# Designing a minibinder for a DUF2948 family protein

The target is a DUF2948 family protein from Alphaproteobacteria.

Target sequence: MNDRQKLAALDLADLTVLSSLLQDATVLVGDMGYDAEAEQFMLVAARFITEDDHNRRRLMGVNIDGVKRARRYGIDLNRKEDVLSLLSVTFSGMSVDLTFSGDAMLTLETDQIRVFAADLDEGWVTGFQPSHNSD

Starting binder sequence: EEERGFASFDDEDDYLLFVLAFAIQFLRRRFDDDDEDIDVGELLDALTKEDVREVVDKFVAYLRARRRGDDDAEDYFRRLLSLVLRILRRR

The two are predicted to dock like this:
Amino acid sequence: MNDRQKLAALDLADLTVLSSLLQDATVLVGDMGYDAEAEQFMLVAARFITEDDHNRRRLMGVNIDGVKRARRYGIDLNRKEDVLSLLSVTFSGMSVDLTFSGDAMLTLETDQIRVFAADLDEGWVTGFQPSHNSD
Amino acid sequence: EEERGFASFDDEDDYLLFVLAFAIQFLRRRFDDDDEDIDVGELLDALTKEDVREVVDKFVAYLRARRRGDDDAEDYFRRLLSLVLRILRRR
């Protein structure tokens, strides 16, 4: 599959595109981490495929550079299987902020926008149903 | 300077190298948590192209298994770790 995408977001306009791409993406708590020595935050998100005629998702790896400090709100890092729904990615001039449903948030202190994302796989069909697929 | 905006990967090798780099950074936390002393430099020196493909495939399978909520996601991680250790022993 040669339609896998990558994105380098280096200003507010780029970040807005990235935020739209990742809207309603799901992130497992255990699939995020901060490396203070590298000043890098990373996560894995399952995003919707924009050309999707089958409600497919695709894993996307996201690296955020220049992060001097990572702060979390409403996120229990011990609950590694918890699923967060990503609502937006914004920049305040002093941080890149990831806002999730349920008032959960990550504040990644940085004075610049350097966010790099790339699709990690070809994707799969999403069939979220209460408890089981009901087909 | 740096290429910005959406782009496709140039070829499969470009994709594999990107995912490998991401995988190594992602997995370092798990290796440390599991008390595995994996020398990333030695691993990179030992990898063949075929090894890279296999590592990337197993890494993605592990991530997919975690998302399915399947009890055997840890089996995928153990297979990936076994592969990494085998590559290092082979030199």
């Amino acid at each position: 599959m040669n339609d896998r995408q990558k994105l380098a977001a280096l200003d507010l306009a780029d970040l807005t595109v990235l935020s739209s791409l990742l809207q309603d993406a799901t992130v497992l708590v255990g699939d995020m981490g901060y490396d203070a020595e590298a000043e890098q935050f990373m996560l894995v998100a399952a995003r919707f495929i924009t050309e999707d005629d089958h409600n497919r998702r695709r894993l996307m790896g996201v690296n955020i550079d220049g992060v001097k400090r990572a702060r979390r709100y409403g996120i229990d890092l011990n609950r590694k299987e918890d699923v967060l729904s990503l609502l937006s990615v914004t920049f305040s001039g002093m941080s890149v902020d990831l806002t999730f449903s349920g008032d959960a948030m990550l504040t990644l202190e940085t004075d610049q926008i350097r966010v790099f994302a790339a699709d990690l796989d070809e994707g799969w069909v999403t069939g979220f149903q209460p408890s089981h697929n009901s087909d | 300077e740096e290429e910005r905006g959406f782009a496709s990967f140039d070829d499969e090798d470009d994709y594999l190298l990107f995912v490998l780099a991401f995988a190594i950074q992602f997995l370092r936390r798990r290796f440390d948590d599991d008390d595995e002393d994996i020398d990333v430099g030695e691993l990179l020196d030992a990898l063949t192209k075929e090894d890279v493909r296999e590592v990337v495939d197993k890494f993605v399978a592990y991530l997919r298994a975690r998302r399915r909520g399947d009890d055997d996601a840890e089996d995928y991680f153990r297979r990936l770790l076994s592969l990494v250790l085998r590559i290092l022993r082979r030199r």

Every structure here is computed and every binding outcome is inferred from those structures, with nothing measured.

## The binder's N-terminal loop and helices

Does editing the binder with G5->R/F18->T bring about stronger binding than the starting design's?

Result: Yes, stronger binding is predicted. In the binder's N-terminal loop, G5 makes only a backbone hydrogen bond to target A8. Arginine gives that up, but lies against target L7, A13 and V17 and forms a salt bridge with target D14. On helix 1, the smaller T18 touches target F116 instead of A118. The new charge pair is a plausible benefit, though neither edit is tested alone. Both carry forward, making this candidate the current lead.

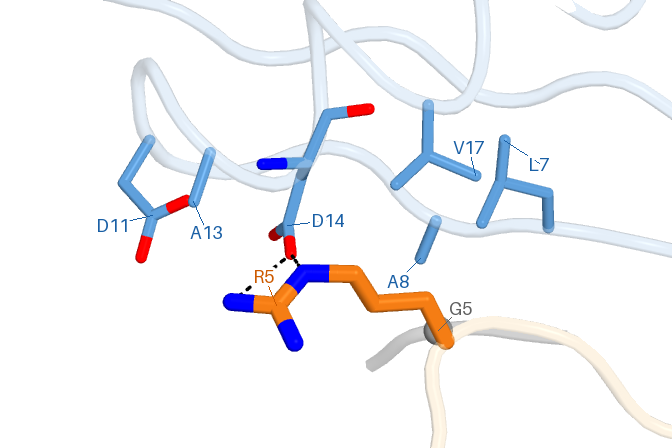
G5->R beside target L7, A8, D11, A13, D14 and V17, with the old side chain gray, the new one orange and target residues blue. The close-ups each come from a single predicted structure, whose polar contacts are dashed; some don't hold up in repeat predictions, and the text doesn't count them.

Relative to the current lead, is the F22->E/R28->N/R66->W candidate a tighter or a looser binder?

Result: Far looser, by prediction. The model cannot place it on the target with confidence, so only the old contacts offer clues. On helix 1, F22 covers a largely nonpolar patch including target M42, F116 and L120, an unlikely home for glutamate, and R28 pairs with target D35. On helix 3, R66 pairs with target D31 and E81. Neither arginine's replacement can form those salt bridges.

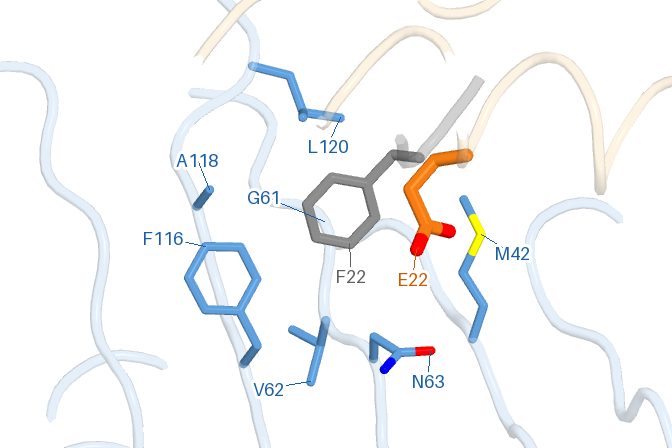
F22->E, laid onto the earlier design's pose, with target M42, G61, N63, F116 and L120.

Would S8->F/L63->V/R66->T make the binder stick better to the target?

Result: No, predicted binding is much worse. F8 in the loop finds target D3 and Q5, and V63 on helix 3 keeps leucine's partners, target V44 and L59. T66, however, only grazes target L28 and D31, losing both salt bridges and a hydrogen bond to the target's K80 backbone. That short, neutral side chain is the likeliest cause.

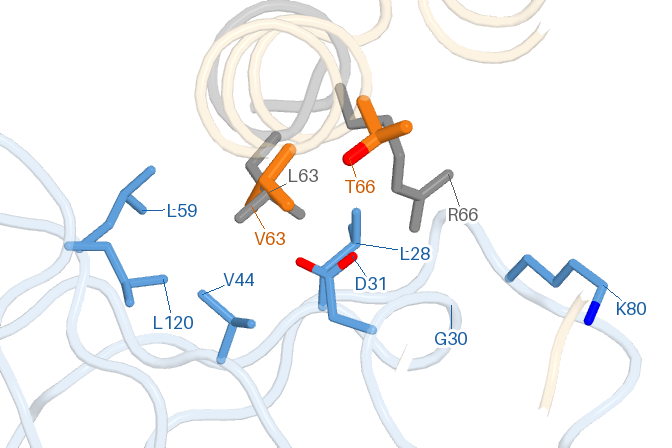
R66->T and L63->V near target L28, D31, V44, L59 and K80.

If A7->G/Q25->S/D33->N were the only difference from the current lead, would binding remain the same?

Result: No, it is predicted to increase. G7 keeps the loop's backbone hydrogen bond to target K6. On helix 1, S25 leaves target M42 but holds the hydrogen bond to N63 and adds one to Q40, so a small hydroxyl seems to suit this polar spot. Position 33 has no lasting contact either way. Binder R5 also shifts, trading its packing on target L7, A13 and D14 for L10 and a backbone bond to A8. Credit cannot be divided, and all three edits join the current lead.

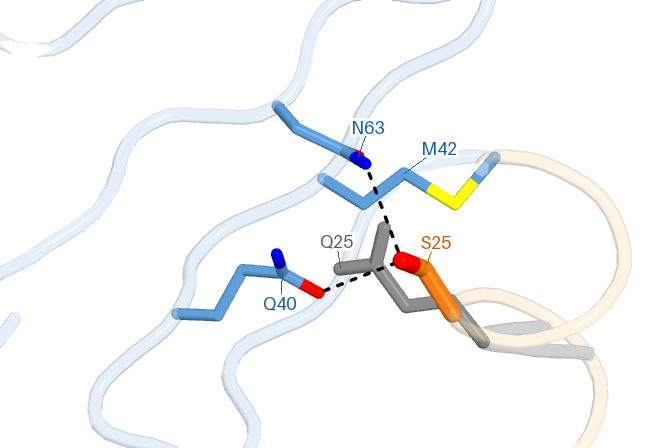
Q25->S with target Q40, M42 and N63.

Does F6->R/R29->V make this binder stickier?

Result: No, it is modelled as about equally sticky. In the loop, R6 keeps F6's contact with target L7, swaps target D14 and V17 for L21, and hydrogen bonds to Q5. On helix 1, V29 loses arginine's bond to the target's M32 backbone but rests against G33 and D35. These positions may be tolerant, or gains may offset losses. Neither edit is kept.

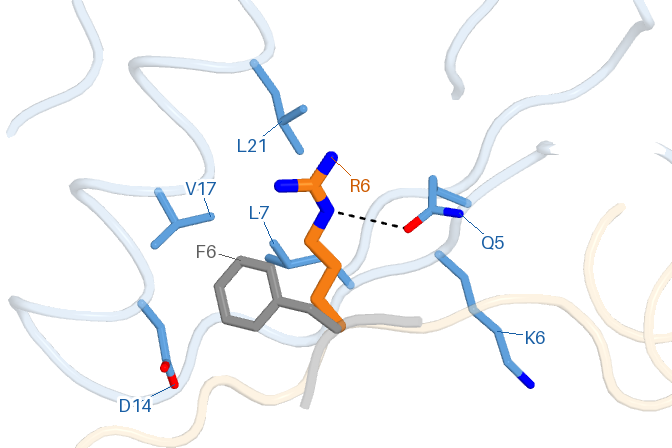
F6->R among target Q5, L7, D14, V17 and L21.

## Helix 1 and its surroundings

So if I introduce F9->I/F22->L/R67->I, does binding go down?

Result: Yes, predicted binding drops sharply, and no reliable bound structure emerges. In the current lead, the binder's loop residue F9 lies along target R4, Q5 and K6, F22 spreads over the target's strands, and R67 on helix 3 hydrogen bonds to target T26 and V44. The replacements are all hydrophobic, but supply neither flat rings nor side-chain hydrogen bonds. Any of these losses could matter.

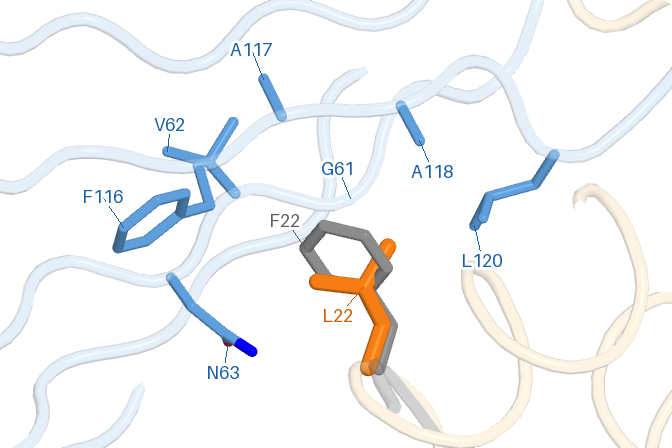
F22->L with target G61, V62, N63, F116, A117, A118 and L120.

Does R5->G/F22->V/L80->F give stronger binding than the current lead's?

Result: No, computed binding weakens greatly. G5 retains the backbone bond to target A8 but loses the salt bridges to target D11 and D14. V22 reaches only target G61 and L120, a fraction of the surface the ring covers. Position 80, on helix 4, makes no steady contact before or after. Valine is probably too small for this patch, and the missing arginine may add to the cost.

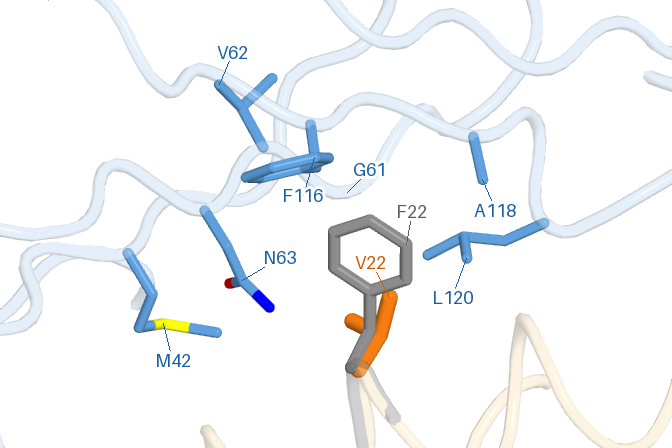
F22->V with target M42, G61, N63, F116 and L120.

Is the S8->T/V60->I candidate tighter or looser than the current lead?

Result: Neither; predicted affinity is about the same. S8 only brushes the target's N-terminal residues, while T8 rests on target D3. On helix 3, I60 meets target L120 just as valine does. Each edit adds a carbon while preserving the side chain's character, which may explain the indifference. The current lead stays.

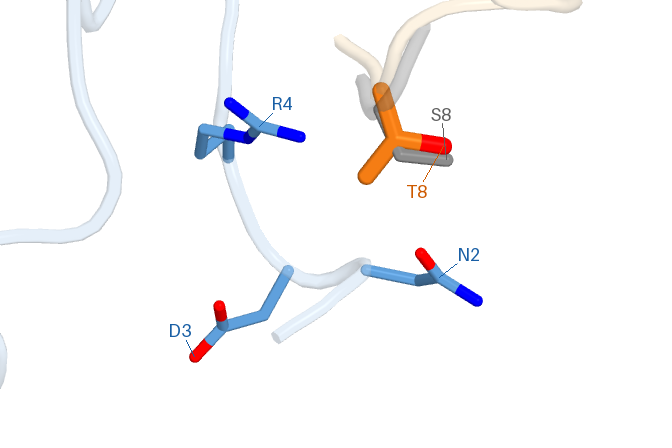
S8->T beside target N2, D3 and R4.

Can F22->K/S25->G/R64->Q improve the binder's hold on the target?

Result: No, the predicted hold is far weaker. K22 touches target G61 and hydrogen bonds to the F116 backbone, but abandons most of the ring's packing. G25 has no hydroxyl to offer target Q40 and N63. On helix 3, Q64 turns a salt bridge with target D121 into a hydrogen bond and lets go of L59 and W124. All three sites lose something, and the outcome fits a preference for broad nonpolar contact at 22.

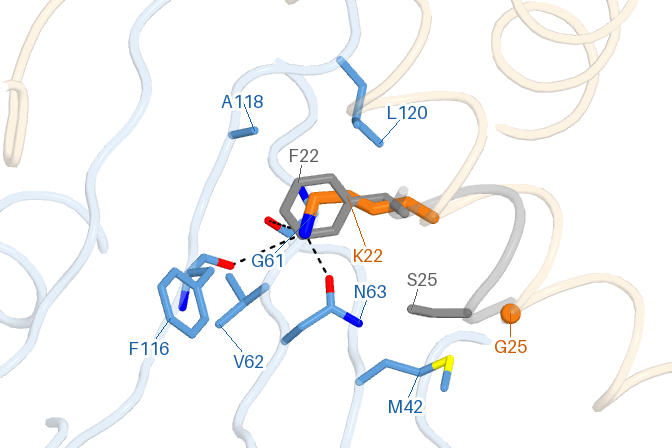
F22->K and S25->G with target M42, G61, N63, F116 and L120.

## Around target D31, D35 and L120

With D11->W/R66->E as the only change, would binding remain the same?

Result: No, it is expected to decrease a great deal. In the binder's loop, W11 gains contact with target R4, where aspartate only skims M1. E66 still touches target L28, but puts a negative charge beside target D31 and forfeits the salt bridges to D31 and E81. Repulsion is a likely contributor, although binder R5 also loses contacts with target A8, L10 and D11.

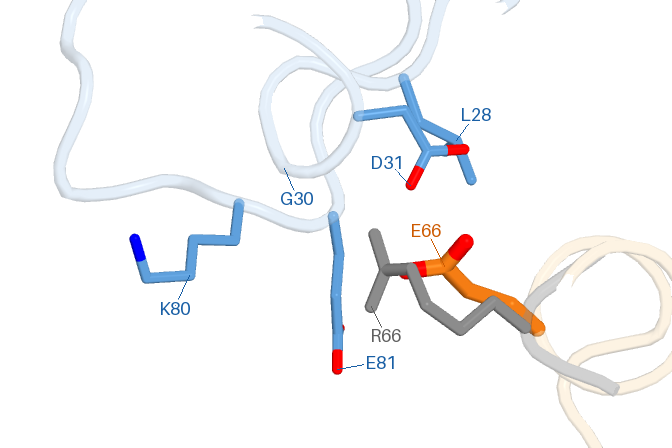
R66->E with target L28, G30, D31, K80 and E81.

Is the binder stickier with F59->M/R66->K?

Result: No, it is predicted to be less sticky. On helix 3, M59 settles against target L120, which phenylalanine hardly reaches. K66 keeps target L28 and the D31 salt bridge, but loses G30, E81 and the K80 backbone. The decline is milder than in the other candidates edited at 66. This suggests that positive charge helps, and that arginine's forked tip engages more partners than lysine's single amine.

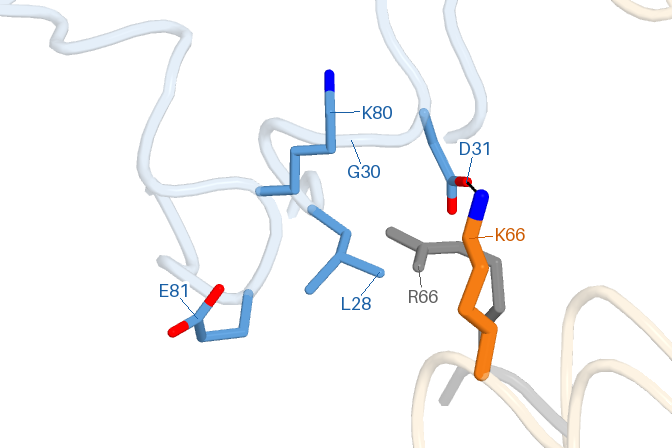
R66->K with target L28, G30, D31, K80 and E81.

If I make the helix 1 edits V19->E/R28->T, does binding go down?

Result: Yes, it falls steeply in the prediction. E19 still lies against target L120, but now brings a charge to a hydrophobic contact flanked by target D119 and D121. T28 loses the salt bridge to target D35 and finds no replacement. The binder's loop also sheds contacts, including G7's backbone bond to target K6. Either edit could be responsible.

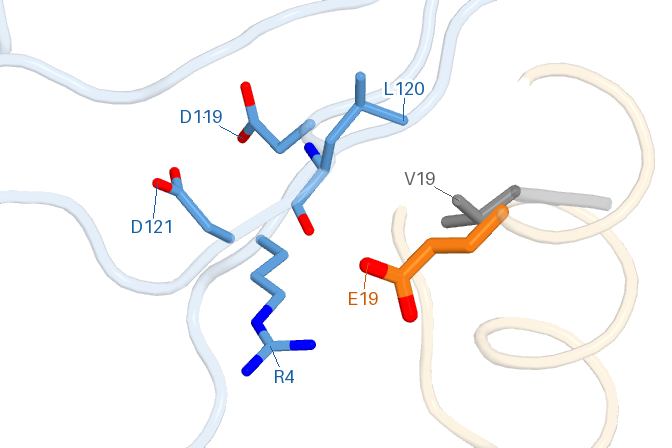
V19->E near target R4, D119, L120 and D121.

## The N-terminal loop and binder position 67

Does G7->Y/S8->W/R67->I strengthen binding over the current lead?

Result: No, modelled binding weakens. Y7 keeps the backbone bond to target K6 and adds packing there, while W8 meets target D3. I67 nestles among target T26, L28, A46, L59 and W124, but cannot make arginine's hydrogen bonds to the T26 side chain and the T26 and V44 backbones. The added packing apparently does not make up for lost polar contacts, which also include binder S25's bond to target N63.

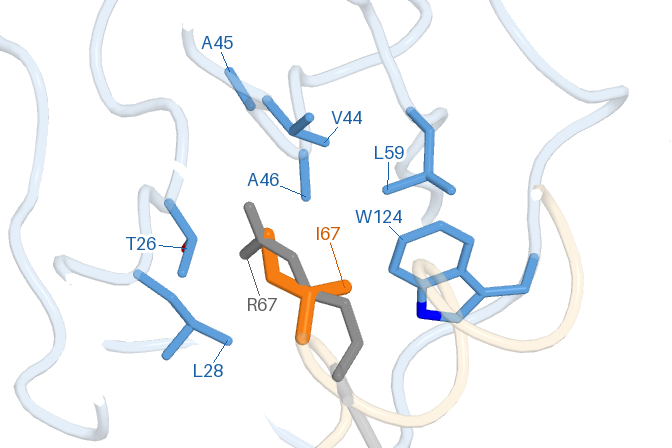
R67->I among target T26, L28, V44, A46, L59 and W124.

Compared with the current lead, does G7->D/R67->T bind more tightly or more loosely?

Result: More loosely, according to the model. D7 preserves the backbone bond and lies against target K6, without forming a salt bridge. T67 touches only target L59 and W124. Despite its hydroxyl, it seems too short to reach arginine's hydrogen-bond partners. Binder R5 loses several contacts too, so the cause may be shared.

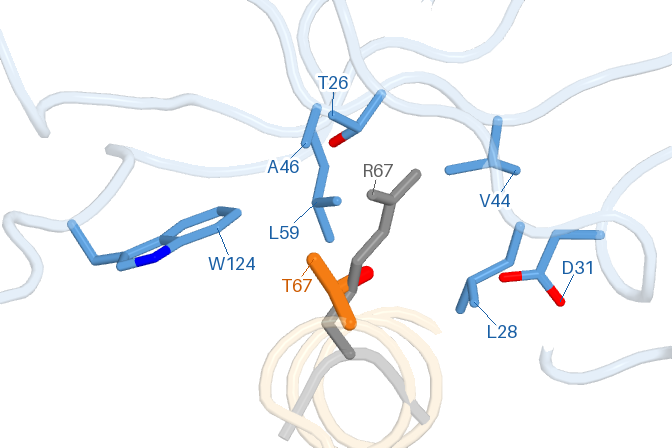
R67->T with target T26, L28, V44, A46, L59 and W124.

Would the binder stick better with S8->Q/F9->E/R67->W?

Result: No, predicted binding is far worse. Neither Q8 nor E9 holds a steady contact, so F9's packing along target R4, Q5 and K6 is gone, and binder R5 slips as well. W67 keeps arginine's packing on target L28, A46 and L59 but none of its hydrogen bonds. Bulk appears to be no substitute at 67, and the loosened loop may deepen the loss.

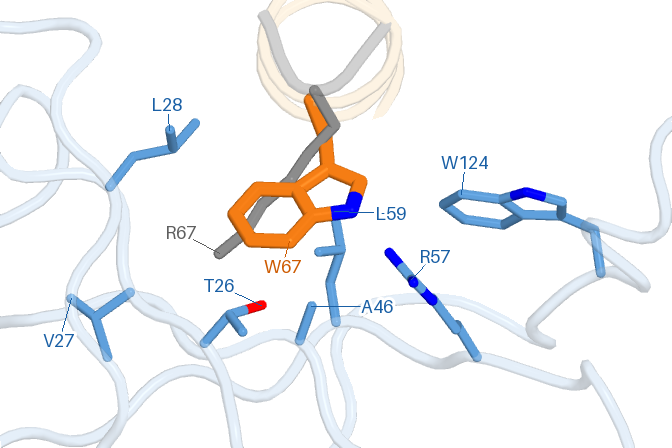
R67->W with target T26, V27, L28, A46, R57 and L59.

## Polar contacts along helices 1 and 3

If only D14->A/S25->Q were changed, would binding hold steady?

Result: No, it is predicted to decrease. Binder A14, on helix 1, loses the salt bridge to target K6. Q25 restores the starting residue, regaining target M42 and keeping the N63 hydrogen bond but dropping the one to Q40. A new salt bridge between binder E12 and target R4 does not rescue the candidate. This fits a preference for serine at 25, though the lost K6 pairing could also explain it.

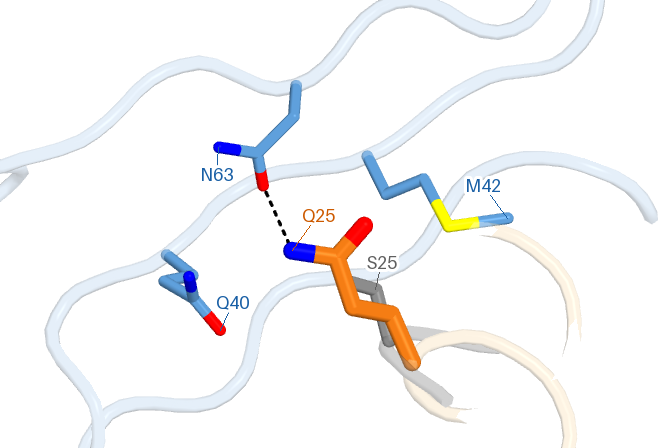
S25->Q with target Q40, M42 and N63.

Does Y15->N/R64->N make the binder stickier?

Result: No, less sticky is the prediction. On helix 1, Y15 spans target M1, R4 and L120, hydrogen bonding to R4 and the L120 backbone, whereas N15 only rests on R4. N64 scarcely reaches target L59 and D121, giving up the salt bridge and the packing on W124. Asparagine is polar, but probably too short for either site.

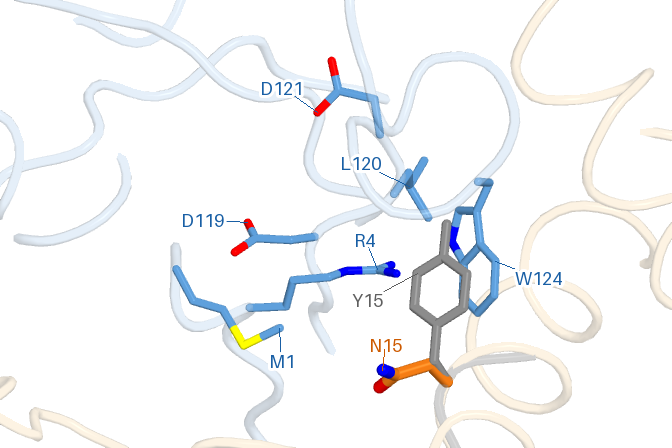
Y15->N near target M1, R4, D119, L120, D121 and W124.

## What this target wants

The best design overall carries G5->R/A7->G/F18->T/Q25->S/D33->N. It is predicted to bind better than the starting design, with a confidently modelled interface.

Final binder sequence: EEERRFGSFDDEDDYLLTVLAFAISFLRRRFDNDDEDIDVGELLDALTKEDVREVVDKFVAYLRARRRGDDDAEDYFRRLLSLVLRILRRR

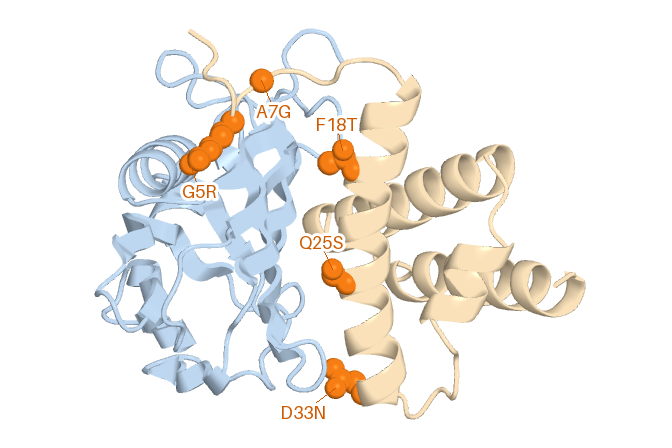
The final complex, with the target pale blue, the binder pale orange and side chains that differ from the start shown as orange spheres.

Since edits come in groups, these preferences are inferences. The predictions favor phenylalanine at binder position 22, spread over the target's strands and L120. Every candidate with a smaller or charged residue there fares far worse. Nonpolar V19 and aromatic Y15 add to the contact around target L120.

They also favor arginines on helix 3: R64 for target D121, R66 for target D31 and E81, and R67 for hydrogen bonds to target T26 and V44. Elsewhere, binder R5 pairs with target D11 and D14, binder R28 with target D35, and binder D14 with target K6. A small hydroxyl at 25 suits target Q40 and N63, while the binder's loop lies along the target's N-terminal strand through backbone bonds and F9.

Binder positions 6, 8, 29 and 60 appear to tolerate some change. The predictions argue against shrinking the ring at 22, placing acids at 19 or 66, and trading the long hydrogen-bonding side chains at 15, 64, 66 and 67 for short ones, or those at 66 and 67 for hydrophobic bulk.